# Supplementary Note: A Nanobody Interface on an Archaeal Zn-Ribbon OB-Fold Protein

## The target and its site

The target is a Zn-ribbon domain-containing OB-fold protein from Archaea; the sequence below may be a single domain of it. Proteins of this type join a small zinc-binding ribbon to a compact beta barrel.

Target sequence: MERFFEELGRRRFMVPRCVECGKYIYPPRDFCPFCNSRRTEWVEVEGEGTLYAFTTNPEGLHFAGKTVGIVELKEGFKVFSLINASIDELEVGQPVKLEFTEVDLGGERKIILHSFTPIQK

The binder is a nanobody of 118 residues, numbered sequentially along the chain rather than by an antibody scheme.

Starting binder sequence: QVKLEESGGGLVQAGGSLRLSCAASGSTFLIQNMGWFRQAPGKEREFVADIDLIEDTTYYADSVKGRFTIYRDNYKNTVYLQMNSLKPEDTAVYYCNALEALTFENYWGQGTQVTVSS

Structure prediction before any mutation:
């Protein structure tokens, strides 16, 4: 988990991939939940995907009023993420690309998260 | 803060069944995953089962596949672990775990004892 956020801070979206079954592991784990192998390697996600679902005003987050959604990545797994667009601009199935967004968690705590932006807007 | 409350533990004979419950409450963080870990005396805490609440996908440790089922309540922030065909080696304290979305902060319950007698 620590490496995941270190790489996000370097503007790289890295996840473990199982070397036995080839599946991507998200959220990051030190084992493959699909075949239970402990042989994994860190790989960079290309960041191309489609918008599977979206909403605003997730409860209890420092992200109040922000748009969030589920992105289906070309690699074949889904991620919950910030979406860099107003909800009025979004449609299910539209293409999105990976970006990186700095978020202020309060108390001078800042973190870089993956985020996704509609393509060609 | 997220608060996790486990229930359903107890004493059962080998071959029996128990259902554990974990209810999440407190601060209004979005939870991405909920699951169960267990720890027997003198052993490290080990993964048992997990459910991704966003994709509705379940995962199991090999030692419990086919015997345990994790599922959620559609109307509550509650997950259940149905434990069938219990064995003495399933004896442990079972801990609920929740993973916050986006930040991946972990939250843990206080644990519930499961004892399987031979």
């Amino acid at each position: 988990m620590e490496r995941f956020f270190e790489e996000l801070g370097r503007r790289r979206f890295m996840v473990p991939r199982c070397v036995e079954c080839g599946k991507y592991i998200y959220p990051p784990r030190d084992f493959c939940p699909f075949c239970n192998s402990r042989r994994t390697e860190w790989v960079e996600v290309e960041g191309e995907g489609t918008l599977y679902a979206f909403t605003t005003n997730p409860e209890g987050l420092h992200f109040a009023g922000k748009t969030v959604g589920i992105v289906e990545l070309k690699e074949g797994f889904k991620v919950f993420s910030l979406i860099n667009a107003s909800i009025d601009e979004l449609e299910v199935g539209q293409p999105v690309k990976l970006e990186f967004t700095e978020v202020d968690l309060g108390g001078e705590r800042k973190i870089i998260l993956h985020s996704f932006t509609p393509i060609q807007k | 803060q997220v608060k996790l409350e486990e229930s359903g533990g107890g004493l059962v004979q080998a071959g029996g069944s128990l259902r554990l419950s974990c209810a999440a409450s407190g601060s209004t963080f979005l939870i991405q995953n909920m699951g169960w870990f267990r720890q027997a005396p003198g052993k490290e805490r080990e993964f048992v089962a997990d459910i991704d609440l966003i994709e509705d996908t379940t995962y199991y440790a090999d030692s419990v596949k086919g015997r345990f089922t994790i599922y959620r309540d559609n109307y509550k922030n509650t997950v259940y672990l149905q434990m069938n065909s219990l064995k003495p080696e399933d004896t442990a304290v079972y801990y609920c775990n929740a993973l916050e979305a986006l930040t991946f902060e972990n939250y843990w319950g206080q644990g519930t004892q499961v004892t399987v007698s031979s």

All structures and binding outcomes described here are computed, not measured.

The site on the target is largely greasy. Phe4 and Phe5 come from a helix, and Ile70, Phe77 to Leu82, Leu105 and Leu113 to Ser115 come from strands. Loops supply Met1, Tyr26 to Arg29, Phe31, Pro33 to Asn36, His62 and Phe63. Arg29 and Lys78 add positive charge.

In the starting model, the binder's CDR3 covers much of this surface. Leu99 rests against Pro27, Ala101 against Phe80, and Leu102 among Phe63, Phe80, Ser81 and Leu82. Phe104 spans Met1, Phe4, Phe5, Tyr26, Pro27 and Pro28. In CDR2, Asp50 forms a salt bridge with Arg29, Ile54 meets Ile70 and Phe80, Glu55 lies along Lys78, and Tyr59 covers Pro33 and Phe34. In CDR1, Leu30 touches Phe80, while Gln32 and Asn33 touch Pro27. Framework residues Phe47 and Asp62 reach Phe31 and Asn36.

Each trial below is compared with the working design, meaning the best design so far.

## CDR1 and the proline loop

Trial 1 makes one edit, Asn33 to Met in CDR1. If it is tested, it should come out level with the working design, which stays as it is. Asn33 sits against the target's Pro27, and Met33 keeps that contact. The longer, greasier side chain reaches no additional target residue, which may be why little changes.

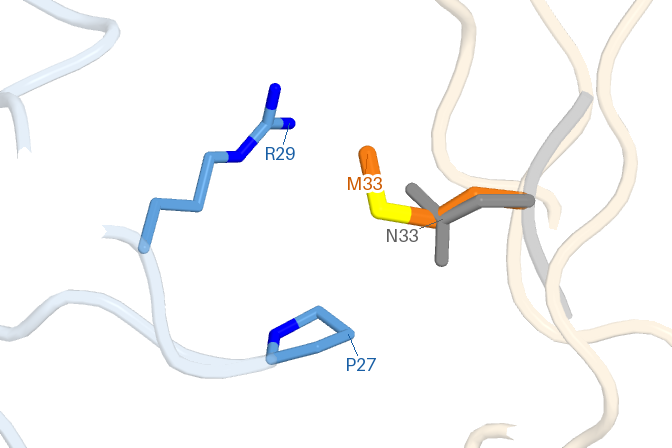
Asn33 to Met, with the old side chain in gray, the new one in orange, and the target's Pro27 and Arg29 in blue. Throughout, dashed lines are the polar contacts of just the one model drawn; the description keeps to bonds found in a majority of the models.

Trial 2 combines Leu30 to Gln, Tyr59 to Lys, Glu100 to Leu and Phe104 to Trp. For this variant, predicted affinity falls relative to the working design, so the edits are dropped. Yet Gln30 touches Phe63 as well as Phe80, Lys59 still covers Pro33 and Phe34, and Leu100 gains Leu61. Trp104 meets the same six residues as Phe104. Elsewhere, Ser27 reaches Leu61, Glu55 forms a salt bridge with Lys78, and Glu105 hydrogen-bonds to His62. The contacts do not explain the decline, and the four edits cannot be separated.

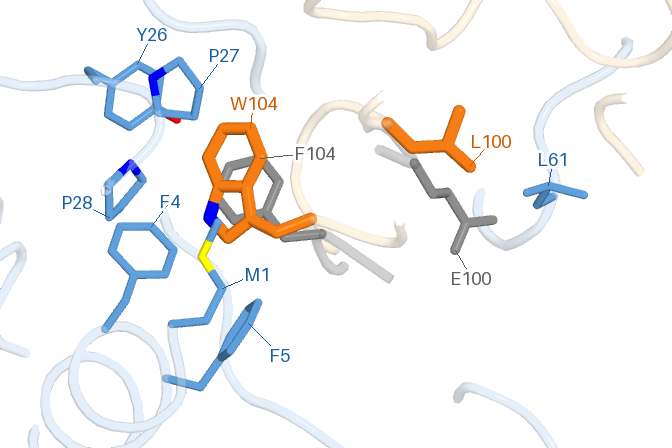
Phe104 to Trp and Glu100 to Leu, near the target's Met1, Phe4, Phe5, Tyr26, Pro27, Pro28 and Leu61.

Trial 3 combines Phe29 to Trp, Asn33 to Ser and Tyr59 to Phe. For this binder, the set is predicted to be binding-neutral, and the working design is kept. Phe29 only grazes Leu61, whereas Trp29 lies against Val68 and Phe80. Ser33 loses Pro27, and Phe59 exchanges Phe34 for Phe31 while keeping Pro33. Glu55 gains a salt bridge with Lys78, and Leu102 trades Ser81 for Leu113. Phe47 leaves Phe31, and Asp62 no longer packs against Asn36. These gains and losses may offset one another.

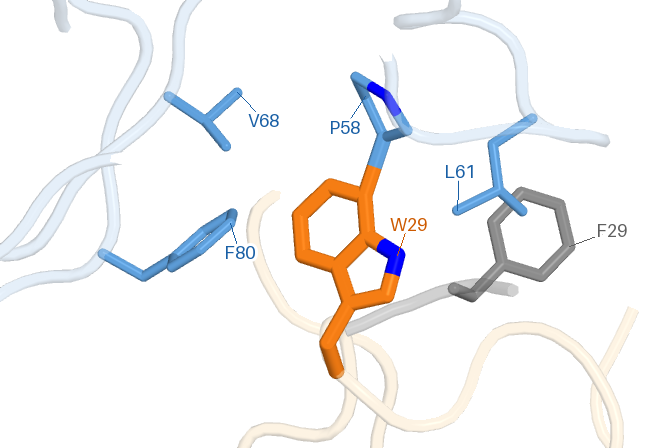
Phe29 to Trp, with the old binder laid onto the new pose, near the target's Pro58, Leu61, Val68 and Phe80.

## The CDR3 ridge

Trial 4 makes one edit, Leu99 to Phe. Introduce it and the expected result is a decline in binding; the working design stands. Leu99 rests on Pro27, but Phe99 loses that contact and only brushes Met1. Asp62 also loses its hydrogen bond and packing with Asn36, and Phe104 loses Tyr26, while Gln32 gains Phe80. The larger aromatic ring is probably too bulky for the place leucine occupies.

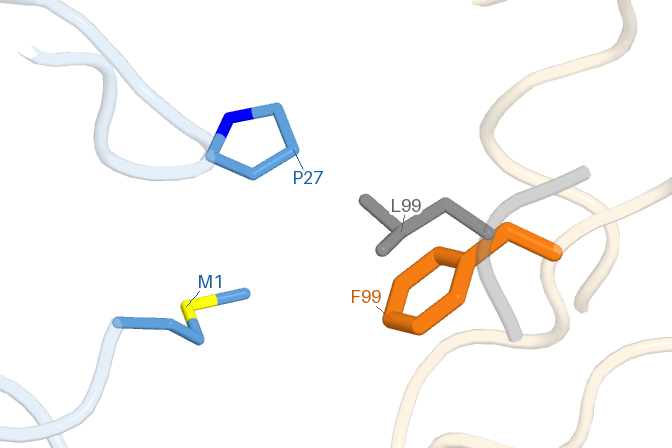
Leu99 to Phe, near the target's Met1 and Pro27.

Trial 5 makes one edit, Phe104 to Leu. It is predicted to leave an equally good binder, and the working design does not change. Leu104 gives up Pro27 and Pro28 but retains Met1, Phe4, Phe5 and Tyr26. Glu55 gains a salt bridge with Lys78. Leucine is smaller than phenylalanine but still hydrophobic, which may preserve enough of the contact here.

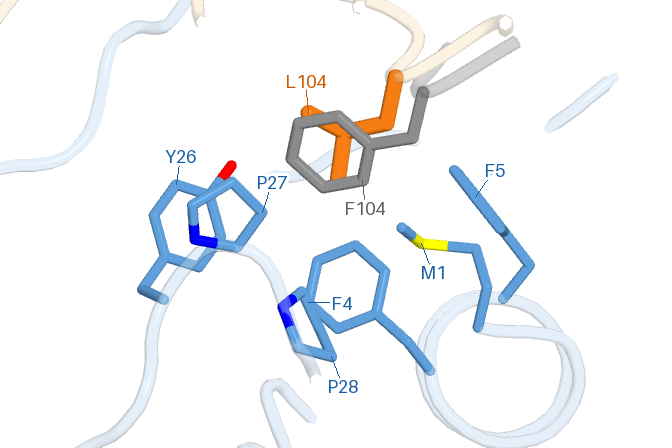
Phe104 to Leu, near the target's Met1, Phe4, Phe5, Tyr26, Pro27 and Pro28.

Trial 6 combines Thr28 to Gln, Phe29 to Val, Leu99 to Phe and Leu102 to Ile. In summary, the prediction is a setback, and none of the edits is carried forward. Positions 28 and 29 change little: Gln28 still skims Glu59, Gly60 and Leu61, and Val29 still skims Leu61. Phe99 again loses Pro27, now grazing Arg29, and Ile102 loses Leu82. Since Leu99 to Phe also does worse alone, it is a plausible contributor, though this set cannot prove it.

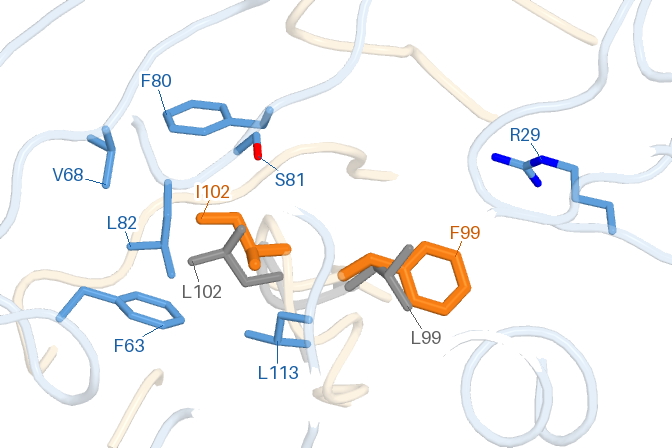
Leu102 to Ile and Leu99 to Phe, near the target's Arg29, Phe63, Val68, Phe80, Ser81, Leu82 and Leu113.

Trial 7 combines Tyr59 to Phe, Ala101 to Tyr and Leu102 to Met. If tested, the set should come out level with the working design, which remains in place. Phe59 keeps Pro33 and Phe34, and Met102 keeps all four of leucine's contacts. Tyr101 stays against Phe80 and adds a hydrogen bond to Asn57, while Leu30 loses Phe80. The new polar contact may be offset by that loss.

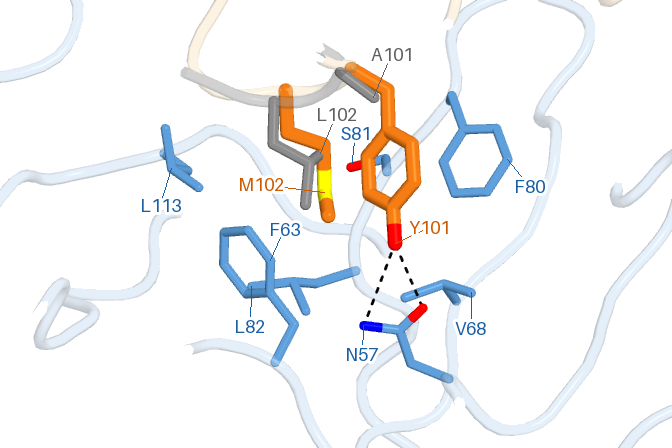
Leu102 to Met and Ala101 to Tyr, near the target's Asn57, Phe63, Val68, Phe80, Ser81, Leu82 and Leu113.

## CDR2 on the strand, and the CDR3 tip

Trial 8 makes one edit, Ile54 to Leu in CDR2. For this variant, predicted affinity rises relative to the working design, and Leu54 is carried forward. Ile54 meets Ile70 and Phe80; Leu54 keeps both and adds Lys78 and Val79. Leu30 gains Val68, Gln32 gains Phe80, and Thr57 gains Phe34. Against this, Phe47 loses Phe31, and Asp62 loses its contacts with Asn36. The two side chains are equal in size but branch differently, so leucine's shape probably suits this strand better.

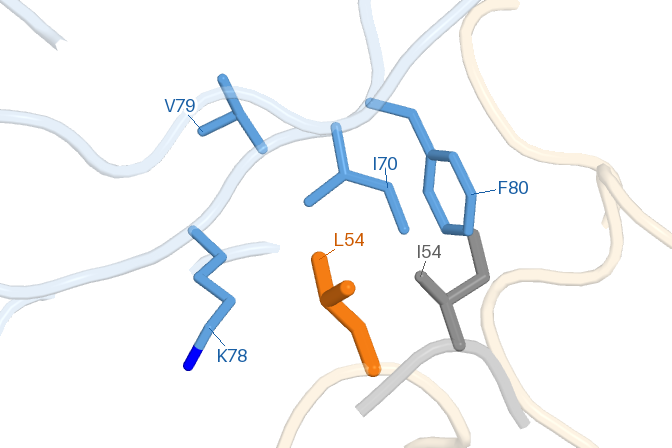
Ile54 to Leu, near the target's Ile70, Lys78, Val79 and Phe80.

Trial 9 combines Ser27 to Met, Leu54 to Phe and Phe104 to Ile. For this binder, the set is predicted to hinder binding, and the working design keeps Leu54. Ser27's side chain hydrogen-bonds to the backbone of Glu59 and Gly60; Met27 has no steady contact. Phe54 retains only Phe80, and Ile104 loses Pro27 and Pro28. The binder also shifts on the target, restoring some framework contacts and losing several from CDR1. The loss of leucine's contacts at position 54 may contribute, but the edits are not separable.

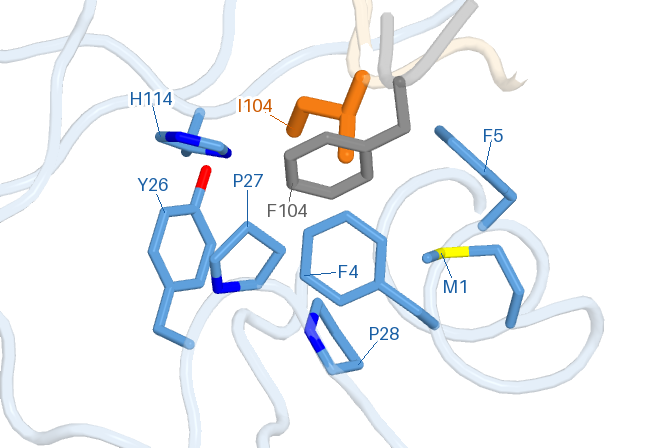
Phe104 to Ile, near the target's Met1, Phe4, Phe5, Tyr26, Pro27, Pro28 and His114.

Trial 10 makes one edit, Phe104 to Leu, this time beside Leu54. Introduce it here and the expected result is a decline in binding; Phe104 is kept. As in trial 5, Leu104 gives up Pro27 and Pro28. Now, however, Leu54 also loses Val79, Thr57 loses Phe34, and Tyr59 loses Phe31. The same edit is predicted to be neutral in the earlier background, so its effect appears to depend on the surrounding residues.

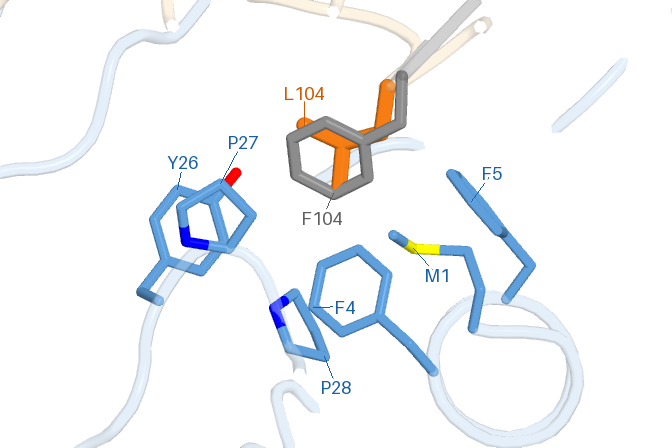
Phe104 to Leu in the Leu54 background, near the target's Met1, Phe4, Phe5, Tyr26, Pro27 and Pro28.

## Position 102 and the loop facing position 59

Trial 11 combines Ser27 to Glu, Tyr59 to His and Leu102 to Tyr. The set is predicted to leave a stronger binder, and all three edits are carried forward. Tyr102 keeps Phe63, Phe80, Ser81 and Leu82, adds Leu113 and His114, and its side chain hydrogen-bonds to the backbone of Leu82 and His114. His59 covers Pro33 and Phe34 where Tyr59 met Phe31. Glu27 exchanges serine's hydrogen bonds for contact with Leu61. Tyrosine's mix of aromatic and polar character plausibly suits its new surroundings, but the gain belongs to the set.

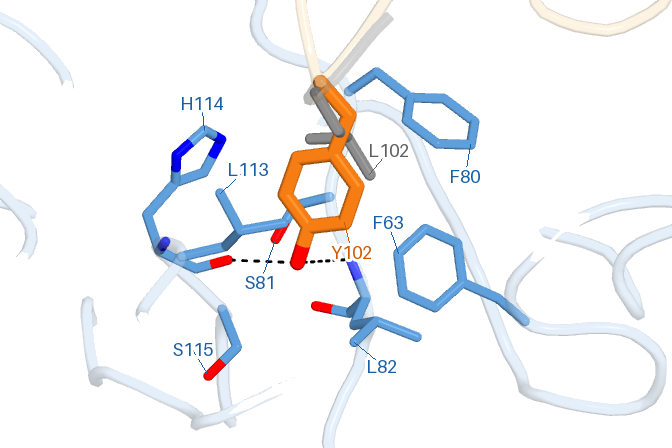
Leu102 to Tyr, near the target's Phe63, Phe80, Ser81, Leu82, Leu113, His114 and Ser115.

Trial 12 makes one edit, His59 to Tyr. In summary, the prediction is a setback, and His59 stays. Tyr59 keeps Pro33 but loses Phe34, and Leu54 loses Val79. This isolates position 59: in this background, histidine is expected to serve better than tyrosine. Its smaller ring may fit better against the proline loop.

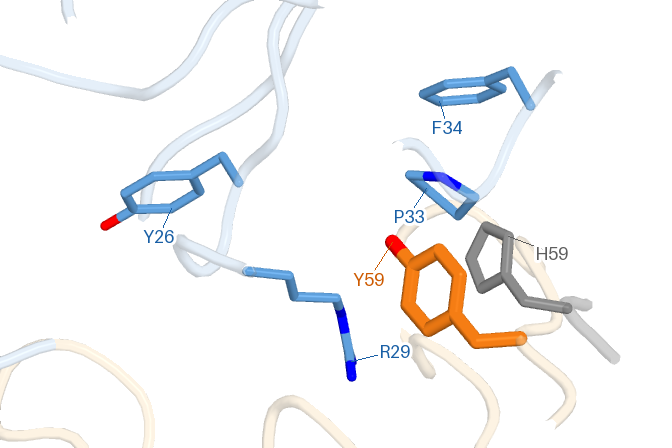
His59 to Tyr, near the target's Tyr26, Arg29, Pro33 and Phe34.

Trial 13 combines Phe29 to Trp, Ala101 to Ile and Tyr102 to Arg. If tested, the set should come out far behind the working design, which is unchanged. Trp29 keeps Pro58 and Leu61, and Ile101 keeps Phe80. Arg102 retains Phe63 and Phe80 but loses Ser81, Leu82, Leu113 and His114; its side chain now contacts His62 and hydrogen-bonds to that residue's backbone. Leu30 loses Phe80, and Leu54 loses Val79. A charged side chain probably fits this mostly greasy patch poorly.

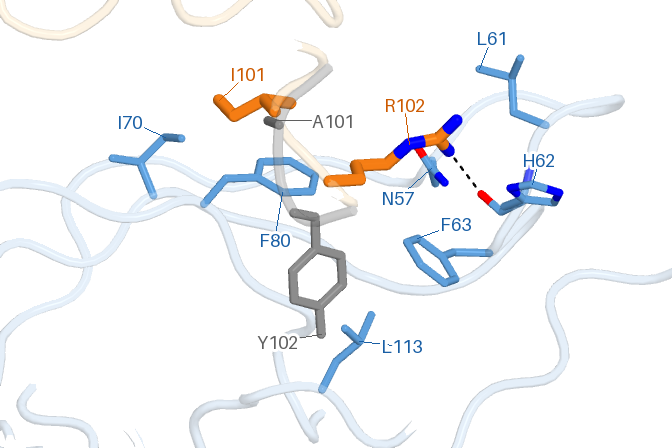
Tyr102 to Arg and Ala101 to Ile, near the target's Asn57, Leu61, His62, Phe63, Ile70, Phe80 and Leu113.

## Edits across all three loops

Trial 14 combines Gln32 to Leu, Asn33 to Tyr, His59 to Leu and Tyr102 to Leu. For this variant, predicted affinity falls sharply relative to the working design, and the edits are dropped. Leu32 gains firm contact with Tyr26, Pro27 and Phe80, and Tyr33 keeps Pro27. But Leu59 swaps Pro33 and Phe34 for Phe31, while Leu102 loses Leu82, Leu113, His114 and both hydrogen bonds. The binder shifts, and Glu55 leaves Lys78. Lost polar contacts may matter, though no single edit can be blamed.

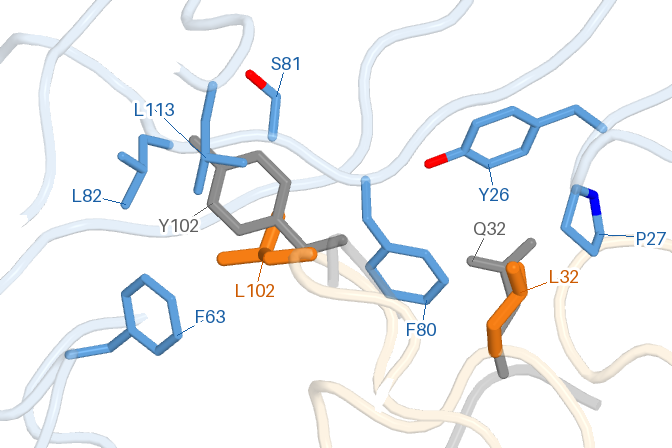
Tyr102 to Leu and Gln32 to Leu, near the target's Tyr26, Pro27, Phe63, Phe80, Ser81, Leu82 and Leu113.

Trial 15 combines Asp50 to Asn, His59 to Tyr, Tyr102 to Ala and Phe104 to Leu. For this binder, the set is predicted to hinder binding greatly, and the working design stands. Asn50 merely grazes Arg29, Ala102 keeps only Phe63 and Phe80, and Leu104 loses Pro27 and Pro28. Tyr59 still covers Pro33 and Phe34. Asparagine has no charge with which to maintain the salt bridge, a likely part of the loss, but its share is unknown.

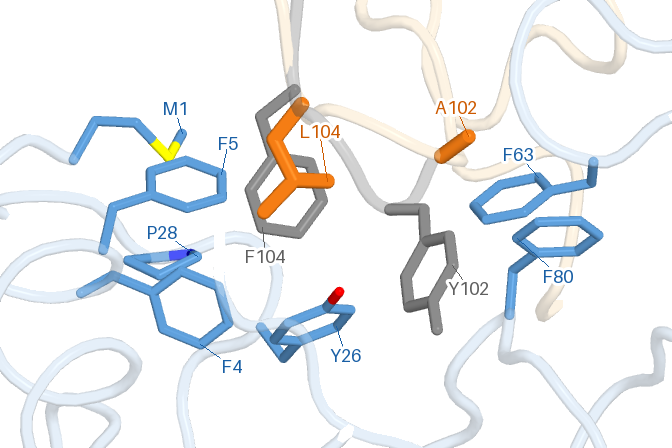
Tyr102 to Ala and Phe104 to Leu, near the target's Met1, Phe4, Phe5, Tyr26, Pro28, Phe63 and Phe80.

Trial 16 combines Leu30 to Ser, Leu54 to Val, Tyr102 to Leu and Phe104 to Leu. Introduce them and the expected result is no shift in binding; the working design is retained. Ser30 still touches Phe80, but Val54 loses Val79. Leu102 gives up Leu82, Leu113, His114 and its hydrogen bonds, and Leu104 gives up Pro27 and Pro28. Small gains appear at Phe29, Gln32 and Thr103. The contacts do not explain why so much loss costs so little.

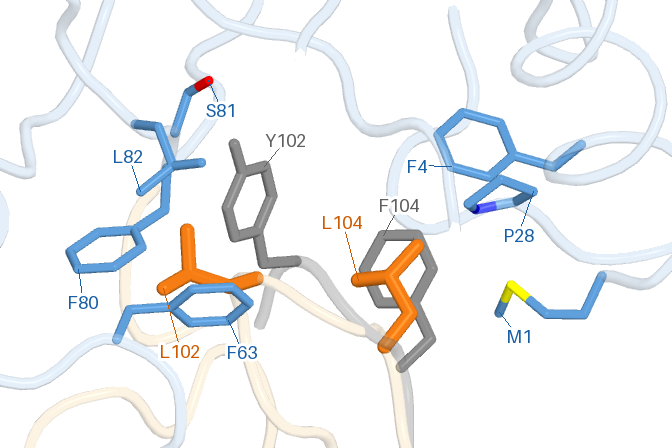
Tyr102 to Leu and Phe104 to Leu, near the target's Met1, Phe4, Pro28, Phe63, Phe80, Ser81 and Leu82.

Trial 17 combines Glu27 to Ser, Gln32 to Asn, Leu99 to Val and Phe104 to Leu. The set is predicted to leave a stronger binder, and all four edits are carried forward. Asn32 settles on Pro27, which Gln32 only grazes, and Val99 keeps that same proline. Leu104 holds Met1, Phe4, Tyr26 and Pro27 but loses Phe5 and Pro28. Ser27 has no steady contact, and Tyr102 loses its hydrogen bond to the backbone of Leu82. Compact side chains may share the space around Pro27 well, but the edits are not isolated.

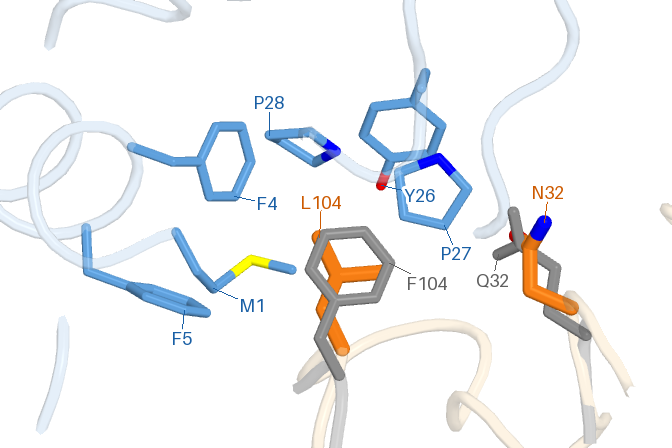
Phe104 to Leu and Gln32 to Asn, near the target's Met1, Phe4, Phe5, Tyr26, Pro27 and Pro28.

## The final interface

The variant from trial 17 is the overall best, and its predicted binding is far better than that of the starting design. It differs from the start by Gln32 to Asn, Ile54 to Leu, Tyr59 to His, Leu99 to Val, Leu102 to Tyr and Phe104 to Leu; position 27 is serine again.

Final binder sequence: QVKLEESGGGLVQAGGSLRLSCAASGSTFLINNMGWFRQAPGKEREFVADIDLLEDTTHYADSVKGRFTIYRDNYKNTVYLQMNSLKPEDTAVYYCNAVEAYTLENYWGQGTQVTVSS

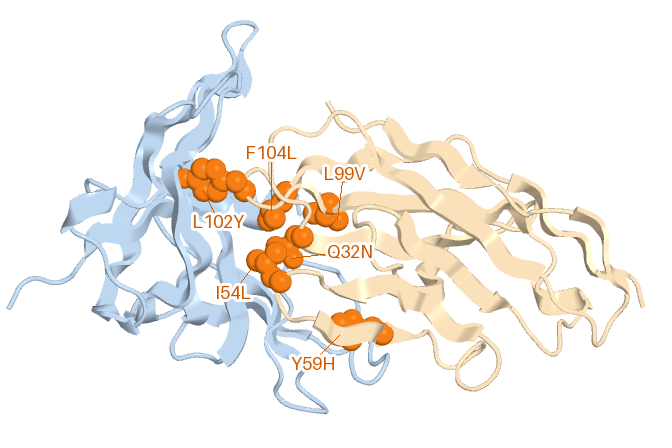
The whole final complex, with the target in pale blue, the binder in pale orange, and the side chains that differ from the start as orange spheres.

## What this target wants from a binder

The predictions favor leucine at position 54, against Lys78, Val79 and Phe80. This is the clearest lesson, because Ile54 to Leu improves the prediction alone. Phenylalanine appears there only in a weaker set, and valine in a neutral one.

At position 59, facing Pro33 and Phe34, they favor histidine over tyrosine once Leu54 and Tyr102 are present. At position 99, a compact aliphatic side chain suits Pro27. Phenylalanine is best avoided, since it does worse alone and recurs in another weaker set.

At position 102, tyrosine offers both aromatic contact and hydrogen bonding among Phe80, Leu82 and His114. Arginine and alanine occur only in much weaker sets. Leucine occurs in one much weaker set and one neutral set, so tyrosine looks useful but not proven essential.

Position 104 needs a hydrophobic side chain near Met1, Phe4 and Tyr26, but the choice depends on its neighbors: leucine is neutral, harmful or part of a gain in different backgrounds. Keeping Asp50 opposite Arg29 and Glu55 opposite Lys78 is a sensible use of charge, although position 50 is tested only within a set and position 55 is never varied.

Finally, more contacts do not guarantee a better prediction. An edit is best judged again whenever the residues around it change.